# Reshaping a minibinder against ribosomal protein uL22

Our starting design was a 71-residue minibinder that laid its first helix across the target's sheet and paired its first strand with a target strand. That target was the large ribosomal subunit protein uL22 from Spirochaetales.

Target sequence: MLVNRRYTAKGKNLPSSPKKVRPIADNIRGESYIKAIAVLCSMPNKGAKLLEKVVKSAASNAMYHNKNLSEDMIFVKTVMVDDGRRRKKIWPRARGRADRLVNRNCHIFVEVDEKKDIKG

Starting binder: SEIDEIVENILYMIRYALDNAKEEKRPRINVWVSIDEDGAEVIDSVIDFLEKDEEVESVKRKDNEIYIKLR

Here is the predicted structure of the unmutated complex.
């Protein structure tokens, strides 16, 4: 079955927690590619930088497969954020008490698409 | 149809998440999917397909989060 898998990109096991990335992803869903990149570039956190890379990859894939497509014709259609591996770190601070610090990773999947508005 | 394509794309993405969970030996998956307000119908269809999947024991939804338990 035909799926626009060409207009997608994946980031596997990225070093940012899904809780940090999800609200950032929600801010850019449905936005034009150009605006989405501008928003992500303005954010000084690692999650935004990681998401930016995946979004750029999806747009690059789309423009590679459709040579008539330019950046201004693309929008962010879907973002999926999945839990990744958890790395448990035990800090030996006090006897009988262990701090449980869990470094969380995420998987990011981005799909872009052509804007529906076609100039006639 | 446009809705059918969206459902297929989300299922494709969720398949990626299921594969990652199997590699990482995680029996439970918490996938967040960013989708607009028309998405309730889409998510319902996604859940229907997932509930029929032989690898999936149960599926539960909370807002934009889909909780999947693998067999």
């Amino acid at each position: 079955m035909l799926v626009n898998r060409r207009y997608t990109a994946k980031g596997k096991n990225l070093p940012s927690s899904p809780k940090k990335v999800r609200p950032i992803a929600d801010n850019i869903r449905g936005e034009s590619y150009i605006k989405a990149i501008a928003v992500l570039c303005s954010m000084p956190n690692k999650g935004a930088k990681l998401l930016e890379k995946v979004v750029k990859s999806a747009a690059s894939n789309a423009m590679y497969h459709n040579k008539n497509l330019s950046e201004d014709m693309i929008f962010v259609k879907t973002v999926m954020v999945d839990d990744g591996r958890r790395r448990k770190k035990i800090w030996p601070r006090a006897r009988g008490r262990a701090d449980r610090l869990v470094n969380r990773n995420c998987h990011i999947f981005v799909e872009v698409d052509e804007k529906k508005d076609i100039k006639g | 149809s446009e809705i059918d394509e969206i459902v297929e794309n989300i299922l494709y993405m969720i398949r990626y998440a299921l594969d990652n969970a199997k590699e990482e030996k995680r029996p439970r998956i918490n996938v967040w999917v960013s989708i607009d307000e028309d998405g309730a119908e889409v998510i319902d269809s996604v859940i229907d397909f997932l509930e029929k999947d032989e690898e999936v024991e149960s599926v539960k939804r909370k807002d934009n989060e889909i909780y999947i338990k693998l067999r």

Along the binder's helix, Y12 and M13 rested on target F109, while E24 hydrogen-bonded to target H107. On the binder's strand, W32 and S34 made backbone hydrogen bonds with target V81 and V79. All structures and effects came from computation, not experiment. Residues belong to the binder unless labelled as the target's.

## 1. E8Q, E24L, R26F

With E8Q, E24L and R26F, predicted binding was reduced. The mutant could not be placed reliably, but hydrophobic side chains could hardly replace E24's hydrogen bond to target H107 or R26's salt bridge with target D82.

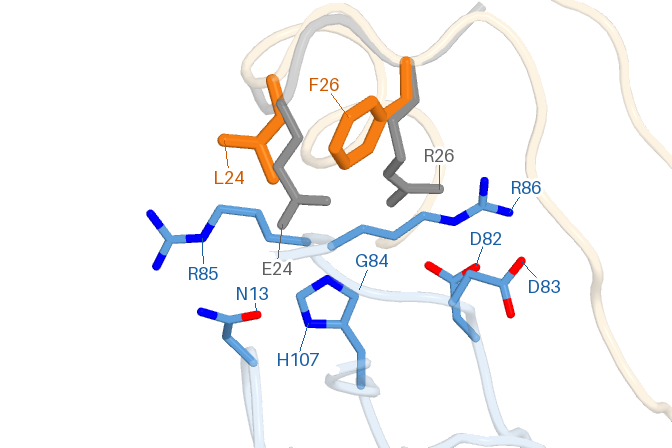
R26F and E24L laid onto the parent pose near target D82, R85 and H107, with old side chains gray, new ones orange and target residues blue. In every panel, a dashed line is a polar contact in that particular model; some don't hold up in repeat predictions, and the text doesn't count them.

## 2. E24N, N30F, V33T

The modelled interaction got weaker with E24N, N30F and V33T. No trustworthy pose emerged. Shortening E24 may have cost its bond to target H107, and threonine brought a hydroxyl to where V33 had met the target's nonpolar M80.

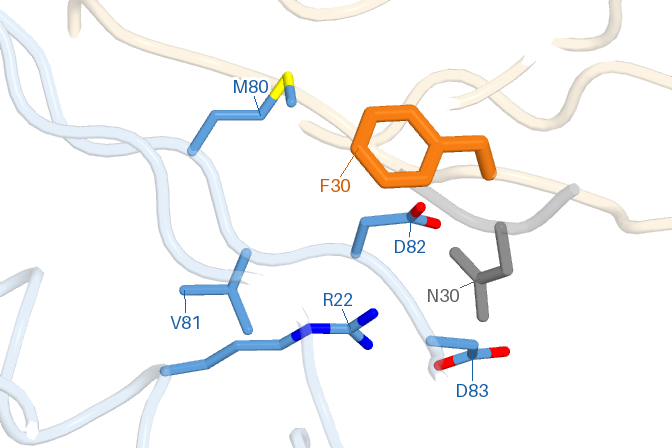
N30F overlaid on the parent pose, beside target R22 and D83.

## 3. I6D, I29N, W32M

Combining I6D, I29N and W32M lowered predicted affinity. W32 had covered target R22, A25, D26 and V81, a patch that flexible methionine might fill less well, though the mutant's placement was uncertain.

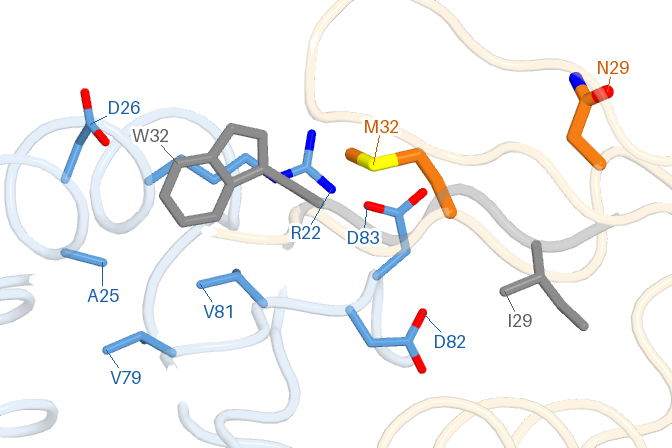
W32M and I29N on the parent pose, with target R22, D26, V81 and D82.

## 4. E2P, E8D, E23L

E2P, E8D and E23L were predicted to be tolerated, with no real gain, so the parent sequence stayed. Salt bridges from E2 to target K116 and from E23 to target K12 disappeared, suggesting that neither contributed much. Position 8 only grazed the target before and after.

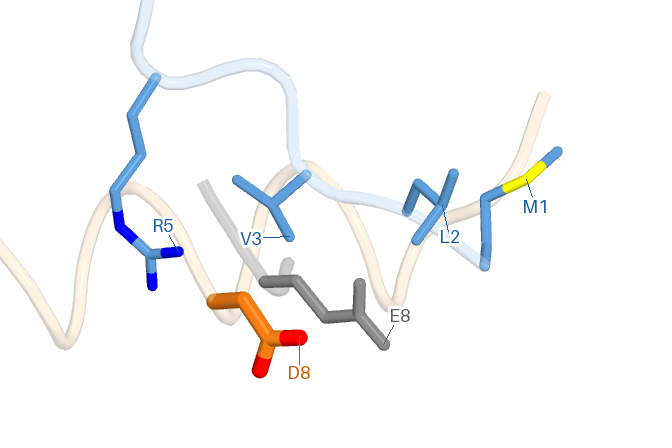
E8D near target M1, V3 and R5.

## 5. E2D, E24W, I35E

The mutant carrying E2D, E24W and I35E was expected to be a weaker binder. Its pose was unresolved. Bulky tryptophan may have suited target R85 and H107 less well than E24, and I35E put a charge in place of a hydrophobic strand residue.

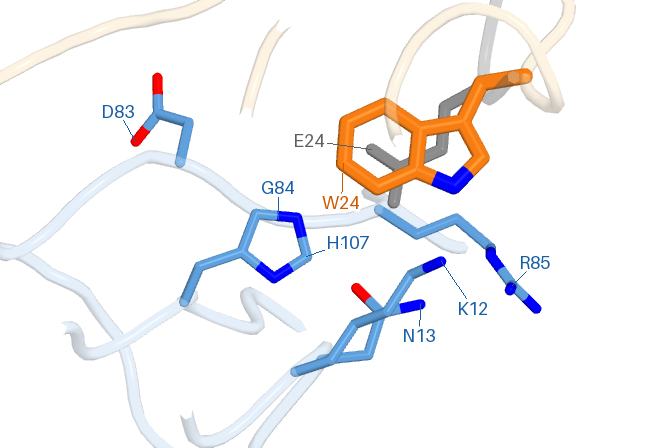
E24W beside target R85 and H107.

## 6. N20R, V31Y, W32M

N20R, V31Y and W32M together were predicted to be damaging. N20 had lain against target H107, and V31 against target M80 and D82. Larger residues might crowd both sites, and the ring at 32 was gone again, but there was no dependable structure to check.

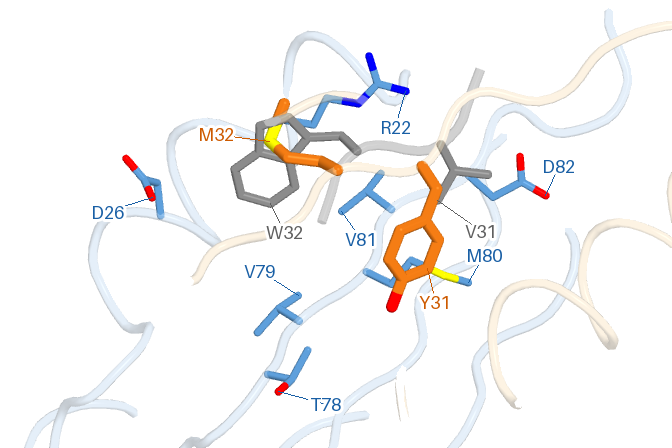
W32M and V31Y superimposed on the parent pose, near target R22, M80 and D82.

## 7. Y12T, Y16E, R26V

Predicted affinity fell with Y12T, Y16E and R26V. The binding geometry was unclear, but the substitutions removed the rings that had leaned on target R5, F109 and K10, along with the charge that had paired with target D82.

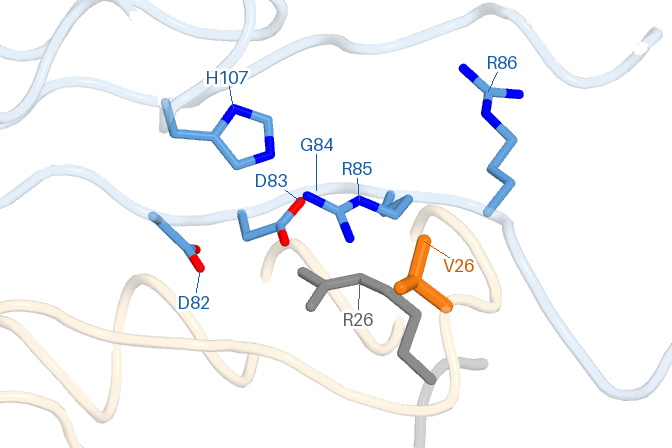
R26V near target D82, D83 and G84.

## 8. E5Y, N9S, N30H

With E5Y, N9S and N30H, the modelled interaction got much stronger, and this mutant became the parent sequence. Y5 settled against target K77, whereas E5 had lacked a steady partner. The smaller S9 kept the hydrogen bond to target E111. Position 30 exchanged a backbone bond to target R22 for packing and hydrogen bonding with target D83, including a backbone-to-backbone bond. That plausibly extended the strand pairing, although no substitution was tested alone.

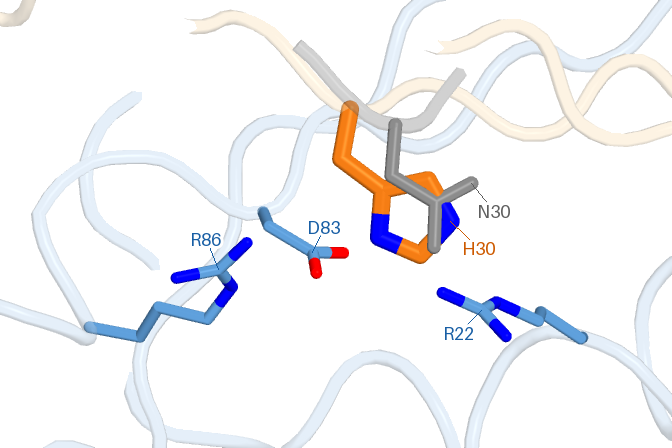
N30H with target R22, D83 and R86.

## 9. I14H, E23Q, E24D

On the new parent sequence, I14H, E23Q and E24D greatly reduced predicted binding. No convincing complex was found. Histidine brought polarity near target M80, and aspartate, despite keeping E24's charge, may have been too short to reach target H107.

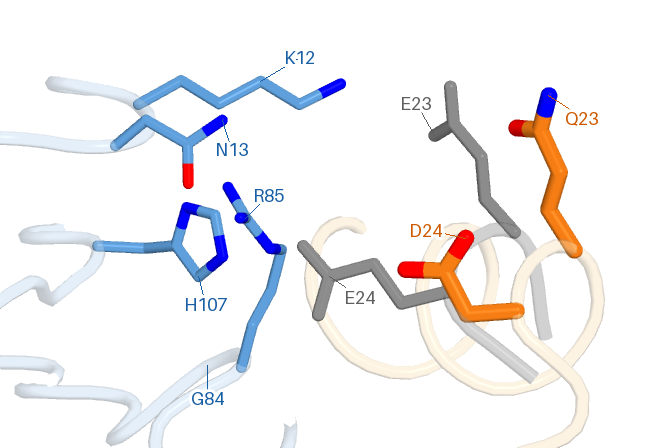
E24D and E23Q placed on the parent pose, by target K12, R85 and H107.

## 10. I6M, R26V, D36S

I6M, R26V and D36S gave a much lower predicted affinity. R26, which in this parent sequence rested on target G84, became a valine that only brushed it, and E24 lost its hydrogen bond to target H107. Positions 6 and 36 remained marginal contacts, so a disturbed loop around 26 was one plausible cause.

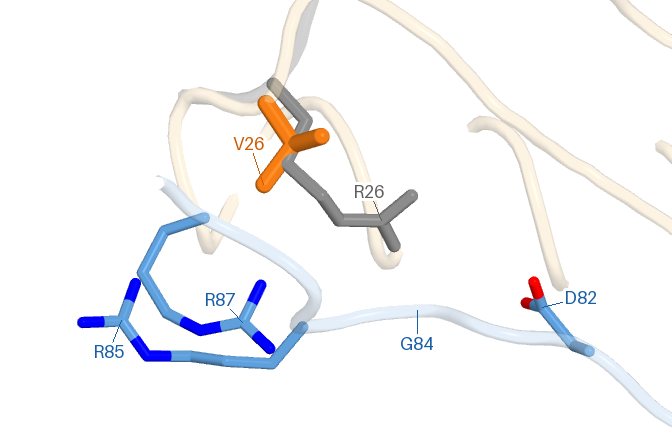
R26V beside target D82, G84 and R85.

## 11. Y5F, E24T, E65S

A far weaker binder was expected from Y5F, E24T and E65S. The pose was too uncertain to read. Y5, next to target K77, lost its hydroxyl, and short neutral residues replaced the glutamates that had engaged target H107 and R22.

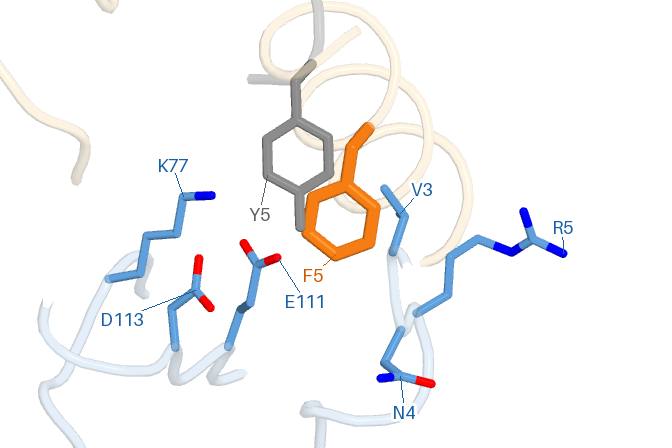
Y5F near target K77, E111 and D113.

## 12. A17L, P27G, I35V

A17L, P27G and I35V were predicted to be severely damaging. Leucine actually packed more than alanine had, against target M80, D82 and F109, but N20 came away from target H107 and R26 from target G84. Perhaps the extra bulk propped the helix away, or glycine loosened the loop.

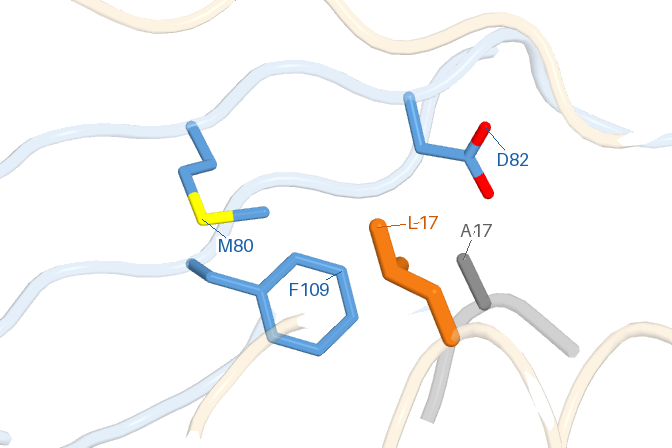
A17L among target M80, D82 and F109.

## 13. A17R, V33I, D36Q

The modelled interaction got much weaker with A17R, V33I and D36Q. Both A17 and V33 had sat near target M80, so enlarging them may have crowded it. Without a reliable pose, that remained a guess.

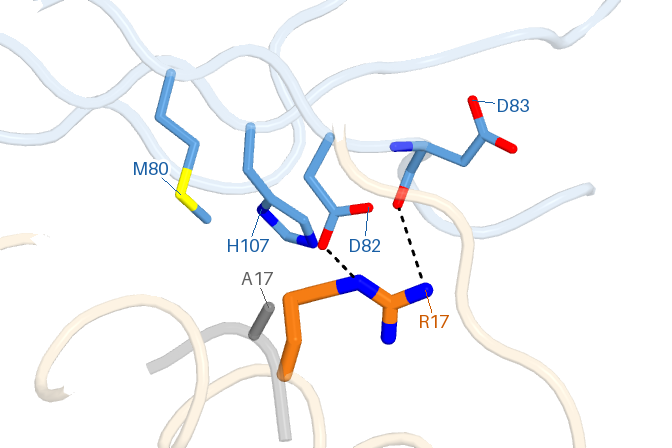
A17R near target M80, D82 and H107.

## 14. M13L, W32Y, S34V

M13L, W32Y and S34V greatly improved predicted binding and were carried forward. L13 kept methionine's contacts with target T78, M80 and F109 and added target T8. Y32 covered less than tryptophan but hydrogen-bonded to target D26, while V34 picked up the target's A25, which position 32 had released. The backbone pairing survived, and Y16 gained a hydrogen bond to target T8. Valine's preference for strands may also have helped, but the credit belonged to the set.

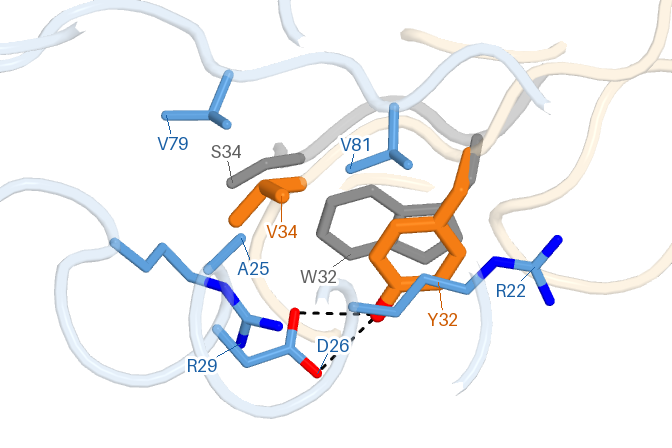
W32Y and S34V facing target R22, A25, D26 and R29.

## 15. I6L, L13H, I35V

Predicted affinity dropped sharply with I6L, L13H and I35V. H13 lost leucine's packing on target T8 and T78, suggesting that a polar ring fitted this patch poorly. Hydrogen bonds also vanished from position 35 to target R29, from Y5 to target D113 and from Y16 to target T8.

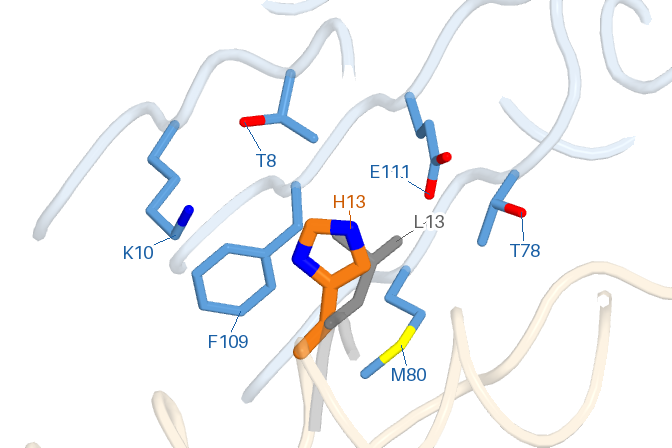
L13H among target T8, T78, M80 and F109.

## 16. I14F, D36T, N64Q

The mutant with I14F, D36T and N64Q was expected to be a stronger binder, and it was kept. F14 stayed on target M80, and T36 only skimmed the surface. Q64, longer than asparagine, hydrogen-bonded to target D26 and R29, and R26 regained its salt bridge with target D82. These gains may have outweighed losses such as Y5's packing on target K77.

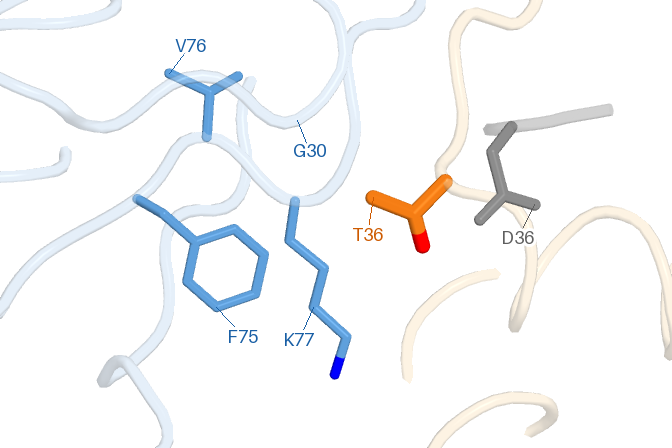
D36T, with the old binder laid onto the new pose, near target G30, F75, V76 and K77.

## What the target wants from a binder

Mutant 16 was the best design overall, with a confidently modelled interface and a predicted affinity far above the start. It combined E5Y, N9S, N30H, M13L, W32Y, S34V, I14F, D36T and N64Q.

Final binder: SEIDYIVESILYLFRYALDNAKEEKRPRIHVYVVITEDGAEVIDSVIDFLEKDEEVESVKRKDQEIYIKLR

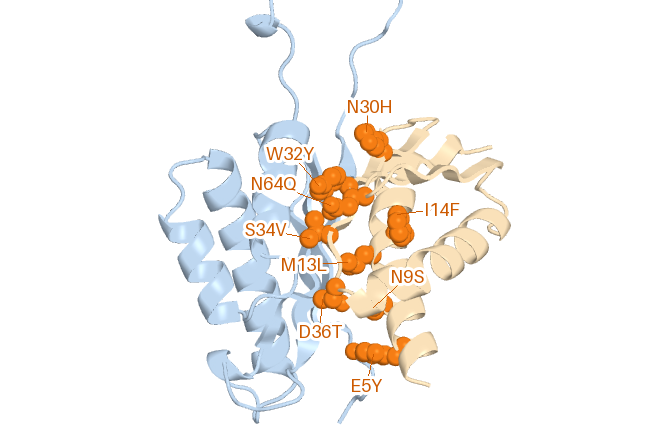
The final complex, with the target pale blue, the binder pale orange and side chains that differ from the start as orange spheres.

Because substitutions always came in groups, preferences at single positions remained inferences. The predictions favored a strand whose backbone at 30, 32 and 34 paired with target D83, V81 and V79. Its preferred side chains were a hydrogen-bonding histidine, an aromatic tyrosine and a compact valine, with Q64 nearby reaching target D26 and R29.

On the helix, they favored hydrophobic residues at 13 and 14 over target M80, a small residue at 17, tyrosines at 5, 12 and 16, and serine at 9 bonding to target E111. Around the helix's end, they favored keeping E24 for target H107 and R26 for target D82.

The changes to avoid were histidine at 13 or 14, bulk at 17, methionine at 32, and replacement of E24 or R26. Every mutant carrying one of them was predicted to bind more weakly than its parent sequence.